# A nanobody against ribosomal RNA large subunit methyltransferase H

The surface this nanobody covers has three parts: an arginine-bearing loop, a helix face with glutamates and a phenylalanine, and a short strand approached through several more arginines. It belongs to ribosomal RNA large subunit methyltransferase H from Alphaproteobacteria. Every structure here is a model, and every gain, loss or tie is computed rather than measured.

Target sequence: MSVSEQAESQAATAALRIAEEARFFADRAHPAATRIVLDGRGRNLTSPEFATFLRAEAEAGAPEIACLIGGPDGHGEETRRSARLVLALGAMTWPHRLVRIMLLEQIYRAVTIIVNHPYHRS

Starting nanobody: QVQLVESGGGSVQAGGSLRLSCAASGNISSILEMGWFRQAPGKEREGVAALLTISGTPYYADSVKGRFTVSLDNAKNTVYLQMNSLKPEDTALYYCAASRLLRVGPLGGPEGFAYWGQGTQVTVSA

A model of the two together, with the target as the first chain:
């Protein structure tokens, strides 16, 4: 697992900042990656549902699972449309640094759920 | 290359029941959501019920909650809509829909679904 981070955009408008962040994501993710976009307008999944999703993507041969956390302005429609899953972490608004921590906890929990099967692949 | 074929439509009297079926075939292994939309004459197509294929978790429009049940038979790759206590206002063309993506909230509109059946007519007489 690796984490890449870009400094907050200094562009003058929210639209320009969002576009700059979208290019950063496009340059970093494997072209065939399963993209999970973190956005409050997305779907809320239970921890077992998230584990089942991650397992199914890995078993289908996804070369990478890329989780995209936006800056303070959130994600543009193009970034959300690139997503296999747009994931929400509840109804409340969180700063992106807390979103990163909560996401890592949910990934760890999902792996723990997968491992509790008699066999798992990793 | 997903094909969706609906069946089970027809005419019933108010208070009656119908069960719609939607058989999915083709490249279906990556479908994440399946559901039912309906369109009455002169109205916009609206979401009725949907489910996540990964868990079977169902979602319903308020207008049908408690009367309709959506379910999935994974062995047959078939989604069902059990419609009970039917009312004349349930009269519509019912469409099965499927998506490989989970991008919008449940029943967020037809734009979130890439695959559609031809529709099956449900008519409820007073």
């Amino acid at each position: 697992m690796s984490v890449s981070e870009q400094a907050e955009s200094q562009a003058a408008t929210a639209a320009l900042r969002i576009a700059e962040e979208a290019r950063f994501f496009a340059d970093r993710a494997h072209p065939a990656a399963t993209r999970i976009v973190l956005d409050g307008r997305g779907r809320n999944l239970t921890s077992p549902e998230f584990a089942t999703f991650l397992r199914a993507e890995a078993e289908a041969g996804a070369p990478e699972i890329a989780c995209l956390i936006g800056g303070p302005d959130g994600h543009g429609e193009e970034t959300r449309r690139s997503a296999r899953l747009v994931l929400a972490l509840g109804a409340m608004t969180w700063p992106h640094r807390l979103v990163r921590i909560m996401l890592l906890e949910q990934i760890y929990r999902a792996v723990t759920i997968i491992v509790n099967h008699p066999y798992h692949r990793s | 290359q997903v094909q969706l074929v609906e069946s089970g439509g027809g005419s019933v009297q108010a208070g009656g029941s119908l069960r719609l079926s939607c058989a999915a075939s083709g490249n279906i292994s990556s479908i994440l959501e399946m559901g039912w939309f309906r369109q009455a004459p002169g109205k916009e197509r609206e979401g009725v019920a949907a489910l996540l294929t990964i868990s079977g978790t169902p979602y319903y429009a308020d207008s049908v909650k408690g009367r309709f049940t959506v379910s999935l038979d994974n062995a047959k790759n078939t989604v069902y809509l059990q419609m009970n206590s039917l009312k004349p206002e349930d009269t519509a063309l019912y469409y099965c829909a499927a998506s490989r993506l989970l991008r919008v909230g449940p029943l967020g509109g037809p734009e979130g679904f890439a695959y559609w059946g031809q529709g099956t007519q449900v008519t409820v007489s007073a």

Residues are numbered sequentially along each chain, not by an antibody scheme. Each step applies its swaps to the current lead, the best binder so far, which at first is the starting nanobody.

## CDR3 and the neighbouring loops

In step 1, the binder is altered by Leu32Asn + Arg103Tyr, and its predicted grip is greatly loosened. In the lead, CDR1's Leu32 rests against target Phe53 and Arg84. CDR3's Arg103 lies along target Arg81 and Val86 and hydrogen-bonds to the Arg81 backbone. Asparagine may be too polar for the first site, and tyrosine cannot reproduce arginine's flexible reach, but the variant has no reliable pose with which to test either idea.

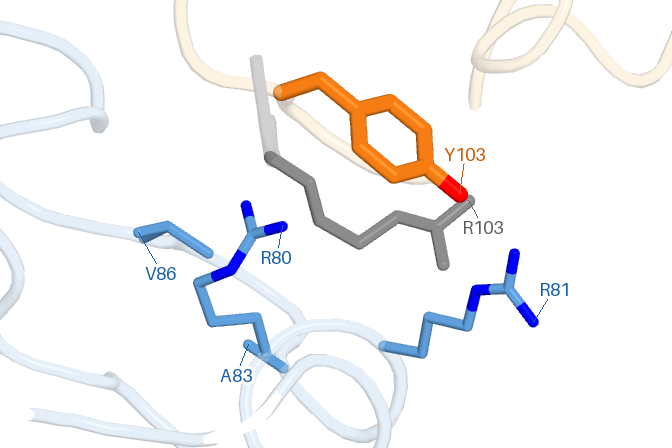
Arg103Tyr, laid onto the earlier pose near target Arg80, Arg81, Ala83 and Val86, with the old side chain gray, the new one orange and target residues blue. Each close-up shows one of several predicted models, with close polar atoms joined by dashes; only those that persist from model to model count as bonds in the text.

Step 2 is Thr57Lys + Val104Tyr, and next to the current lead it is predicted to bind about equally well. In CDR2, Thr57 hydrogen-bonds to target Glu49, whereas lysine only grazes it despite the opposite charge. Position 104 in CDR3 bonds to target Arg43 through its own backbone, which tyrosine does just as valine did. The lead is unchanged.

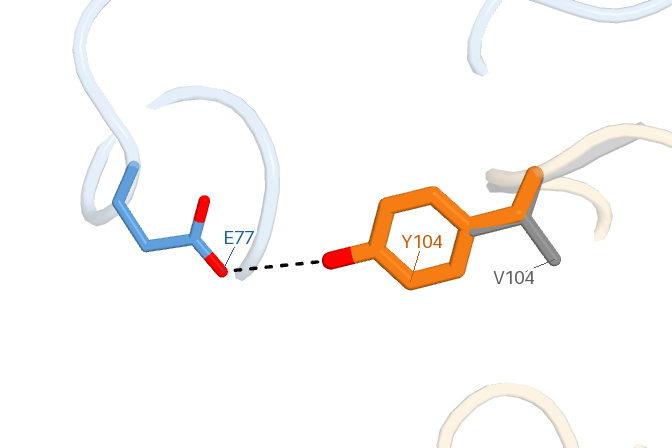
Val104Tyr, shown with target Glu77.

In step 3, owing to Arg100Phe + Arg103Leu + Val104Ser + Phe113Tyr, the modelled complex weakens sharply. All these swaps lie in CDR3. Arg100 and Val104 offered backbone bonds to target Arg84 and Arg43, Arg103 used its side chain, and Phe113 had no lasting contact. Backbone bonds can depend on side chains that shape the loop, but with no dependable pose the cause stays open.

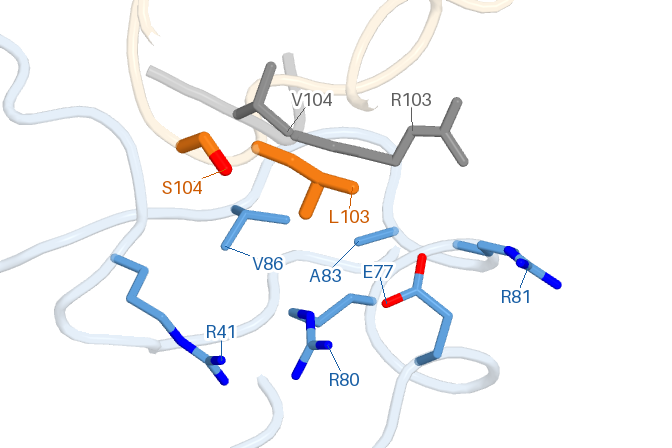
Arg103Leu and Val104Ser among target Arg41, Glu77, Arg80, Arg81, Ala83 and Val86.

For step 4, Ile54Arg + Arg103Met, the predicted binding call is a large loss. CDR2's Ile54 had nestled against target Glu49 and Thr52. Arginine complements the glutamate's charge but may fit that spot poorly, while methionine at 103 gives up the side-chain bond to the Arg81 backbone. The variant cannot be placed with confidence.

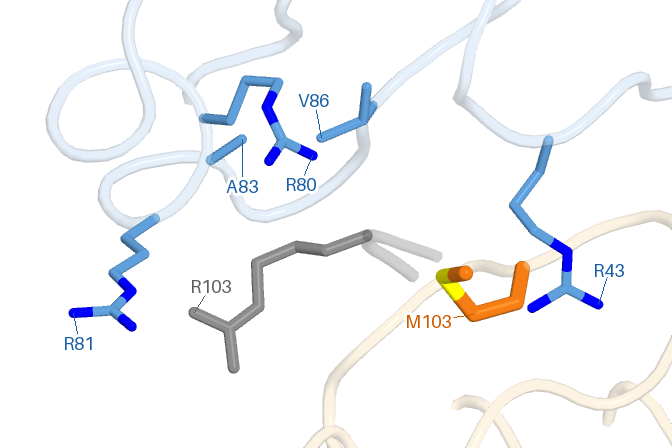
Arg103Met, laid onto the earlier pose beside target Arg43, Arg80, Arg81, Ala83 and Val86.

## Around target Phe53, Arg43 and Arg84

Step 5 alters the binder by Leu32Val + Pro106Lys, and its expected grip is much looser, with no trustworthy pose. Valine is shorter than leucine and may fall short of target Phe53. CDR3's Pro106 had leaned on target Arg43, so lysine both removes a rigid residue and risks charge repulsion. Either swap could be responsible.

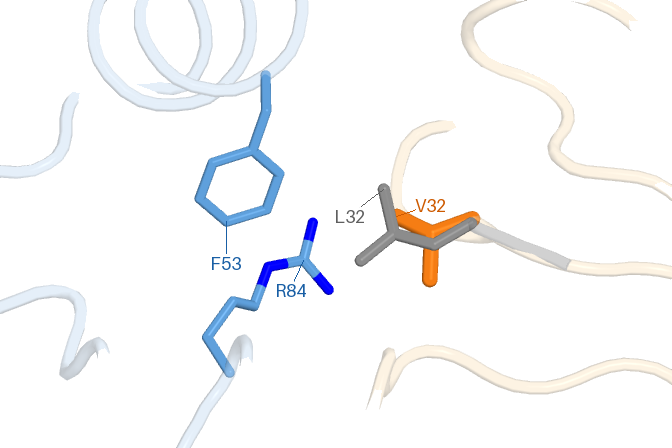
Leu32Val with target Phe53 and Arg84.

Next to the current lead, the Glu33Asp + Pro106Asn variant of step 6 is predicted to bind worse. Aspartate preserves CDR1's salt bridge to target Arg43, but Asn106 loses proline's contact with that residue. Binder Gly105 gains backbone bonds to target Arg41 and Gly42, evidently without making up the difference. Losing the proline is a plausible cause, though the shorter acid may also contribute.

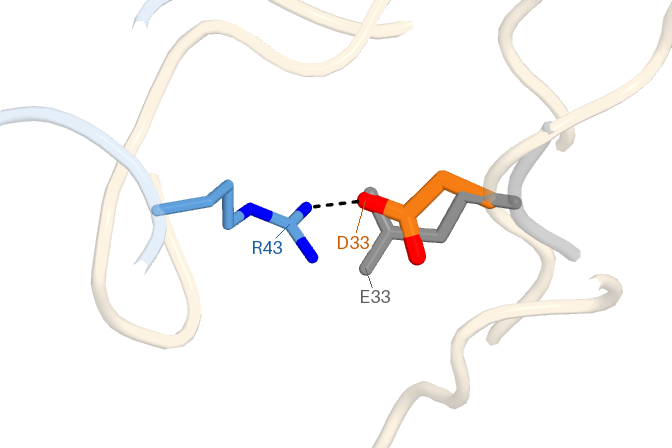
Glu33Asp with target Arg43.

In step 7, owing to Ile54His + Leu101Phe + Arg103Trp + Gly105Trp, the computed complex becomes far weaker. Ile54 sat against the target helix, Leu101 against target Arg84 and Arg103 beside the strand, while Gly105 skimmed target Arg41 and Arg43. Putting rings at all these places may crowd the interface or distort CDR3, although no credible pose emerges to show it.

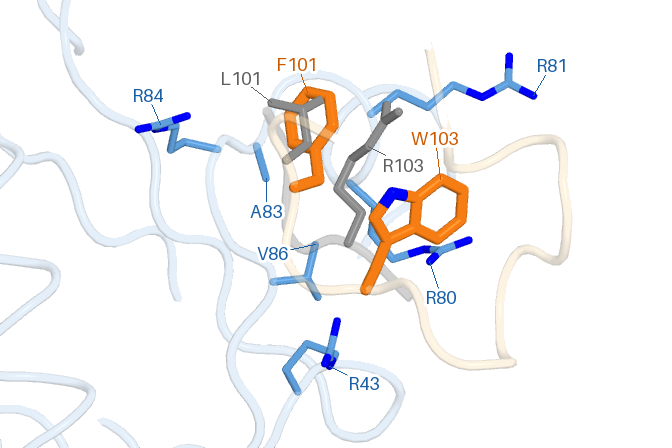
Arg103Trp and Leu101Phe, laid onto the earlier pose among target Arg43, Arg80, Arg81, Ala83, Arg84 and Val86.

The predicted call for step 8, Ser30Thr + Leu32Val + Glu33Asp + Leu102Phe, is a heavy loss, and its placement is uncertain. The CDR1 swaps affect Ser30's backbone bond to target Arg84, Leu32's packing and Glu33's salt bridge. In CDR3, Leu102 fits against target Arg43 and Leu85 while its backbone pairs with target Arg84 and Val86, much like a sheet strand. Phenylalanine may be too bulky there, but Leu32Val also appeared in step 5 and is another suspect.

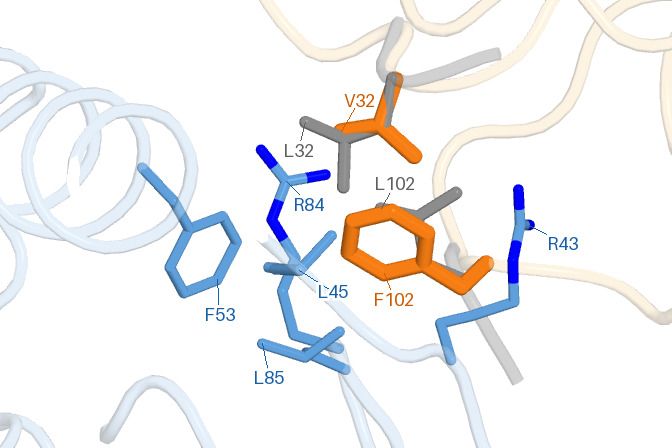
Leu102Phe and Leu32Val, laid onto the earlier pose with target Arg43, Leu45, Phe53, Arg84 and Leu85.

## The charged rim

In step 9, the binder is altered by Ser30Arg + Leu101Asn, and its predicted grip is tightened. Arg30 keeps the backbone bond to target Arg84, forms a salt bridge with target Glu57 and packs against Ala60 and Arg84. Its long, charged side chain may gain enough to offset the nearby positive charge of Arg84. Asn101 touches target Arg84 as leucine did, and binder Arg103 adds a bond to the target's Ala83 backbone. The swaps are not tested separately, and both enter the new lead.

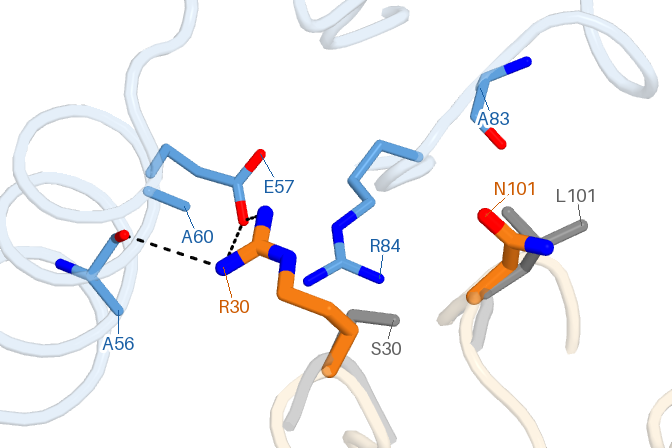
Ser30Arg and Leu101Asn with target Ala56, Glu57, Ala60, Ala83 and Arg84.

Step 10 is Thr57Arg + Arg103Leu + Val104Ser + Gly112Asp, which is predicted to bind better than the current lead. Arg57 replaces threonine's hydrogen bond to target Glu49 with a salt bridge and also reaches the target's Asn44 backbone. In CDR3, Asp112 pairs with target Arg80, where glycine had no steady partner. Leu103 gives up arginine's side-chain bonds, rests on target Ala83 and Val86, and bonds through its backbone to Arg80. Ser104 keeps the backbone bond to target Arg43.

Nearby, binder Asn101 trades its packing on Arg84 for a bond to the Ala83 backbone, and binder Gly105 bonds to Arg41 and Arg43. Better charge matching is a reasonable explanation for the gain. Arg103Leu and Val104Ser were also in step 3, so their company clearly matters. All four swaps carry forward.

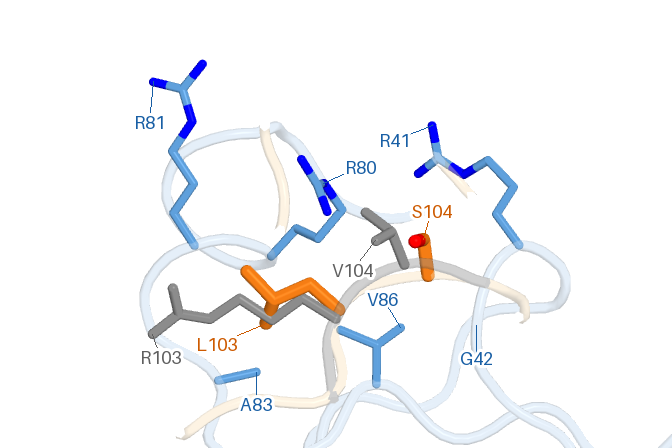
Arg103Leu and Val104Ser with target Arg41, Gly42, Arg80, Arg81, Ala83 and Val86.

## The strand and the helix face

In step 11, owing to Tyr59Phe + Leu102Glu, the modelled complex weakens greatly. The binder also adopts a different pose. Glu102 leaves the strand for target Pro48 and Thr52, close to the like charge of Glu49. CDR2's position 59, formerly at the fringe of target Arg43 and Asn44, now lies on Ala56 and Ala60. Burying a charge against target Leu85 is probably costly, even with Arg43 nearby. The step 10 design remains the lead.

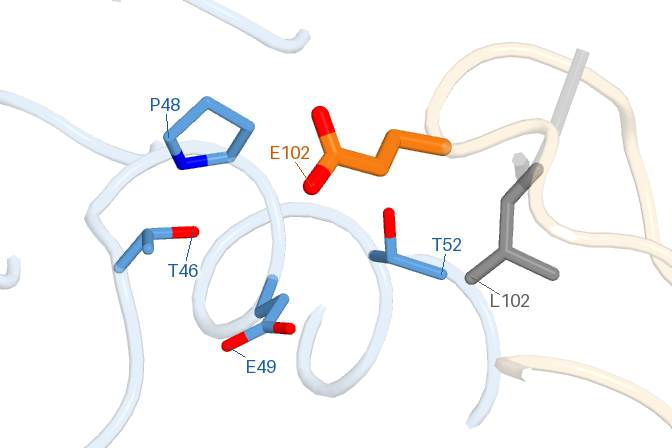
Leu102Glu, with the old binder laid onto the new pose, near target Thr46, Pro48, Glu49 and Thr52.

For step 12, Leu32Tyr + Ile54Leu + Arg57Lys + Asp112Phe, the predicted call is essentially no change. Tyr32 retains leucine's contacts, extends to target Ala56 and hydrogen-bonds to Glu57. Leu54 adds target Leu45 and Phe53 to isoleucine's partners. However, Lys57 and Phe112 give up the salt bridges to target Glu49 and Arg80, and binder Arg30 and Gly105 lose backbone bonds to Arg84 and Arg41. Broader packing may be offsetting the lost polar contacts. None of these swaps is kept.

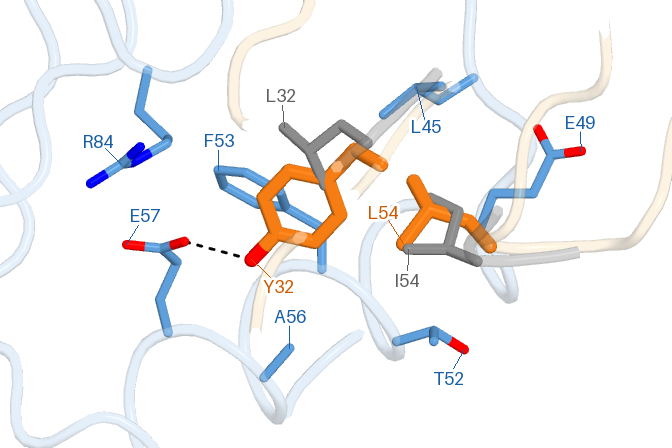
Leu32Tyr and Ile54Leu against target Leu45, Glu49, Thr52, Phe53, Ala56, Glu57 and Arg84.

Step 13 alters the binder by Leu32Phe + Leu102Gln + Ser104Tyr + Gly105Asn, and its expected grip is drastically loosened, leaving no convincing pose. Rings at 32 and 104 were tolerated in steps 12 and 2, which points tentatively to the other swaps. Glutamine would bring a polar group to target Leu85, and asparagine may restrict the backbone shape with which Gly105 meets target Arg41 and Arg43.

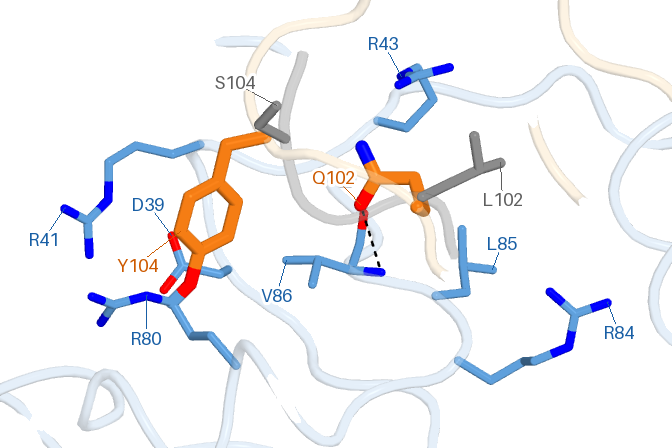
Leu102Gln and Ser104Tyr among target Asp39, Arg41, Arg43, Arg80, Arg84, Leu85 and Val86.

Next to the current lead, the Tyr59Gln + Leu102Val variant of step 14 is predicted to bind about as well. Gln59 drops tyrosine's marginal contacts. Val102 preserves both the packing on target Arg43 and Leu85 and the backbone pairing with Arg84 and Val86. Since variants with Phe, Glu or Gln here all fared badly, the site seems to prefer a modest aliphatic side chain. The lead stays.

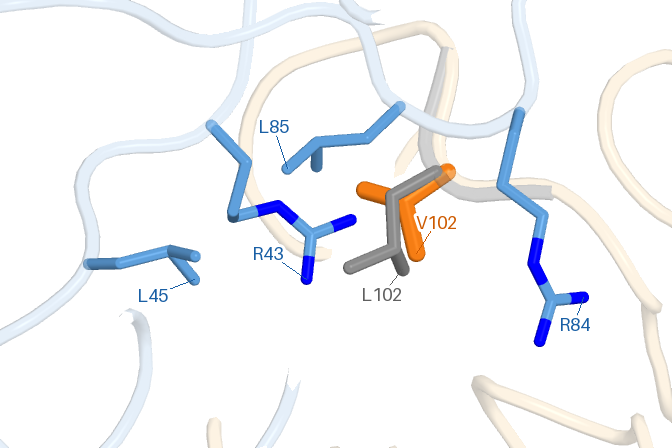
Leu102Val with target Arg43, Leu45, Arg84 and Leu85.

In step 15, with Leu103Trp + Gly109Asn, the computed complex stays about as strong as before. Trp103 keeps leucine's contacts, adds packing on target Arg81 and bonds to the Ala83 backbone. Position 109 in CDR3 has no steady partner either way. The contacts do not explain why the additions bring no gain, and the lead is retained.

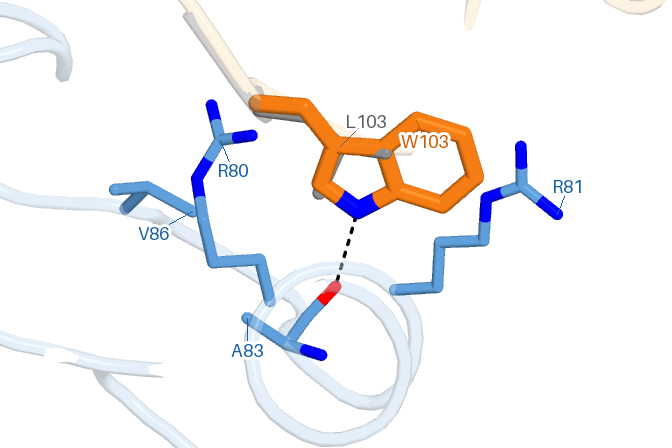
Leu103Trp with target Arg80, Arg81, Ala83 and Val86.

## The whole interface

The best design is that of step 10, carrying Ser30Arg + Thr57Arg + Leu101Asn + Arg103Leu + Val104Ser + Gly112Asp. It is predicted to bind far better than the start, with moderate confidence in the modelled interface.

Final nanobody: QVQLVESGGGSVQAGGSLRLSCAASGNISRILEMGWFRQAPGKEREGVAALLTISGRPYYADSVKGRFTVSLDNAKNTVYLQMNSLKPEDTALYYCAASRNLLSGPLGGPEDFAYWGQGTQVTVSA

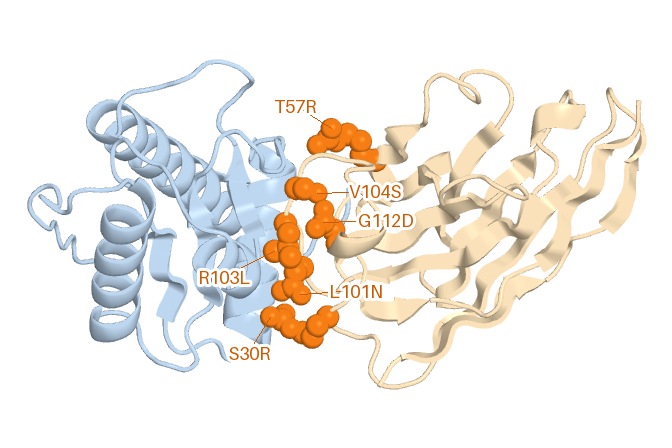
The final complex, with the target pale blue, the binder pale orange and side chains that differ from the start as orange spheres.

The predictions favor a CDR3 whose backbone follows the target's Arg84 to Val86 stretch and its Arg41 to Arg43 loop. That arrangement goes with leucine or valine at binder position 102 and with Gly105 and Pro106 retained, while 103 and 104 accept varied side chains in a suitable background. Against the helix, they favor leucine or tyrosine at 32 and isoleucine or leucine at 54.

Around this core, the favored design matches charges: binder Arg30 with target Glu57, Glu33 with Arg43, Arg57 with Glu49, and Asp112 with Arg80. Lysine at 57 does not reproduce arginine's bridge. The predictions discourage polar or aromatic residues at 102, valine or asparagine at 32, arginine or histidine at 54, and replacing Gly105 or Pro106, though each warning rests on swaps made in combination.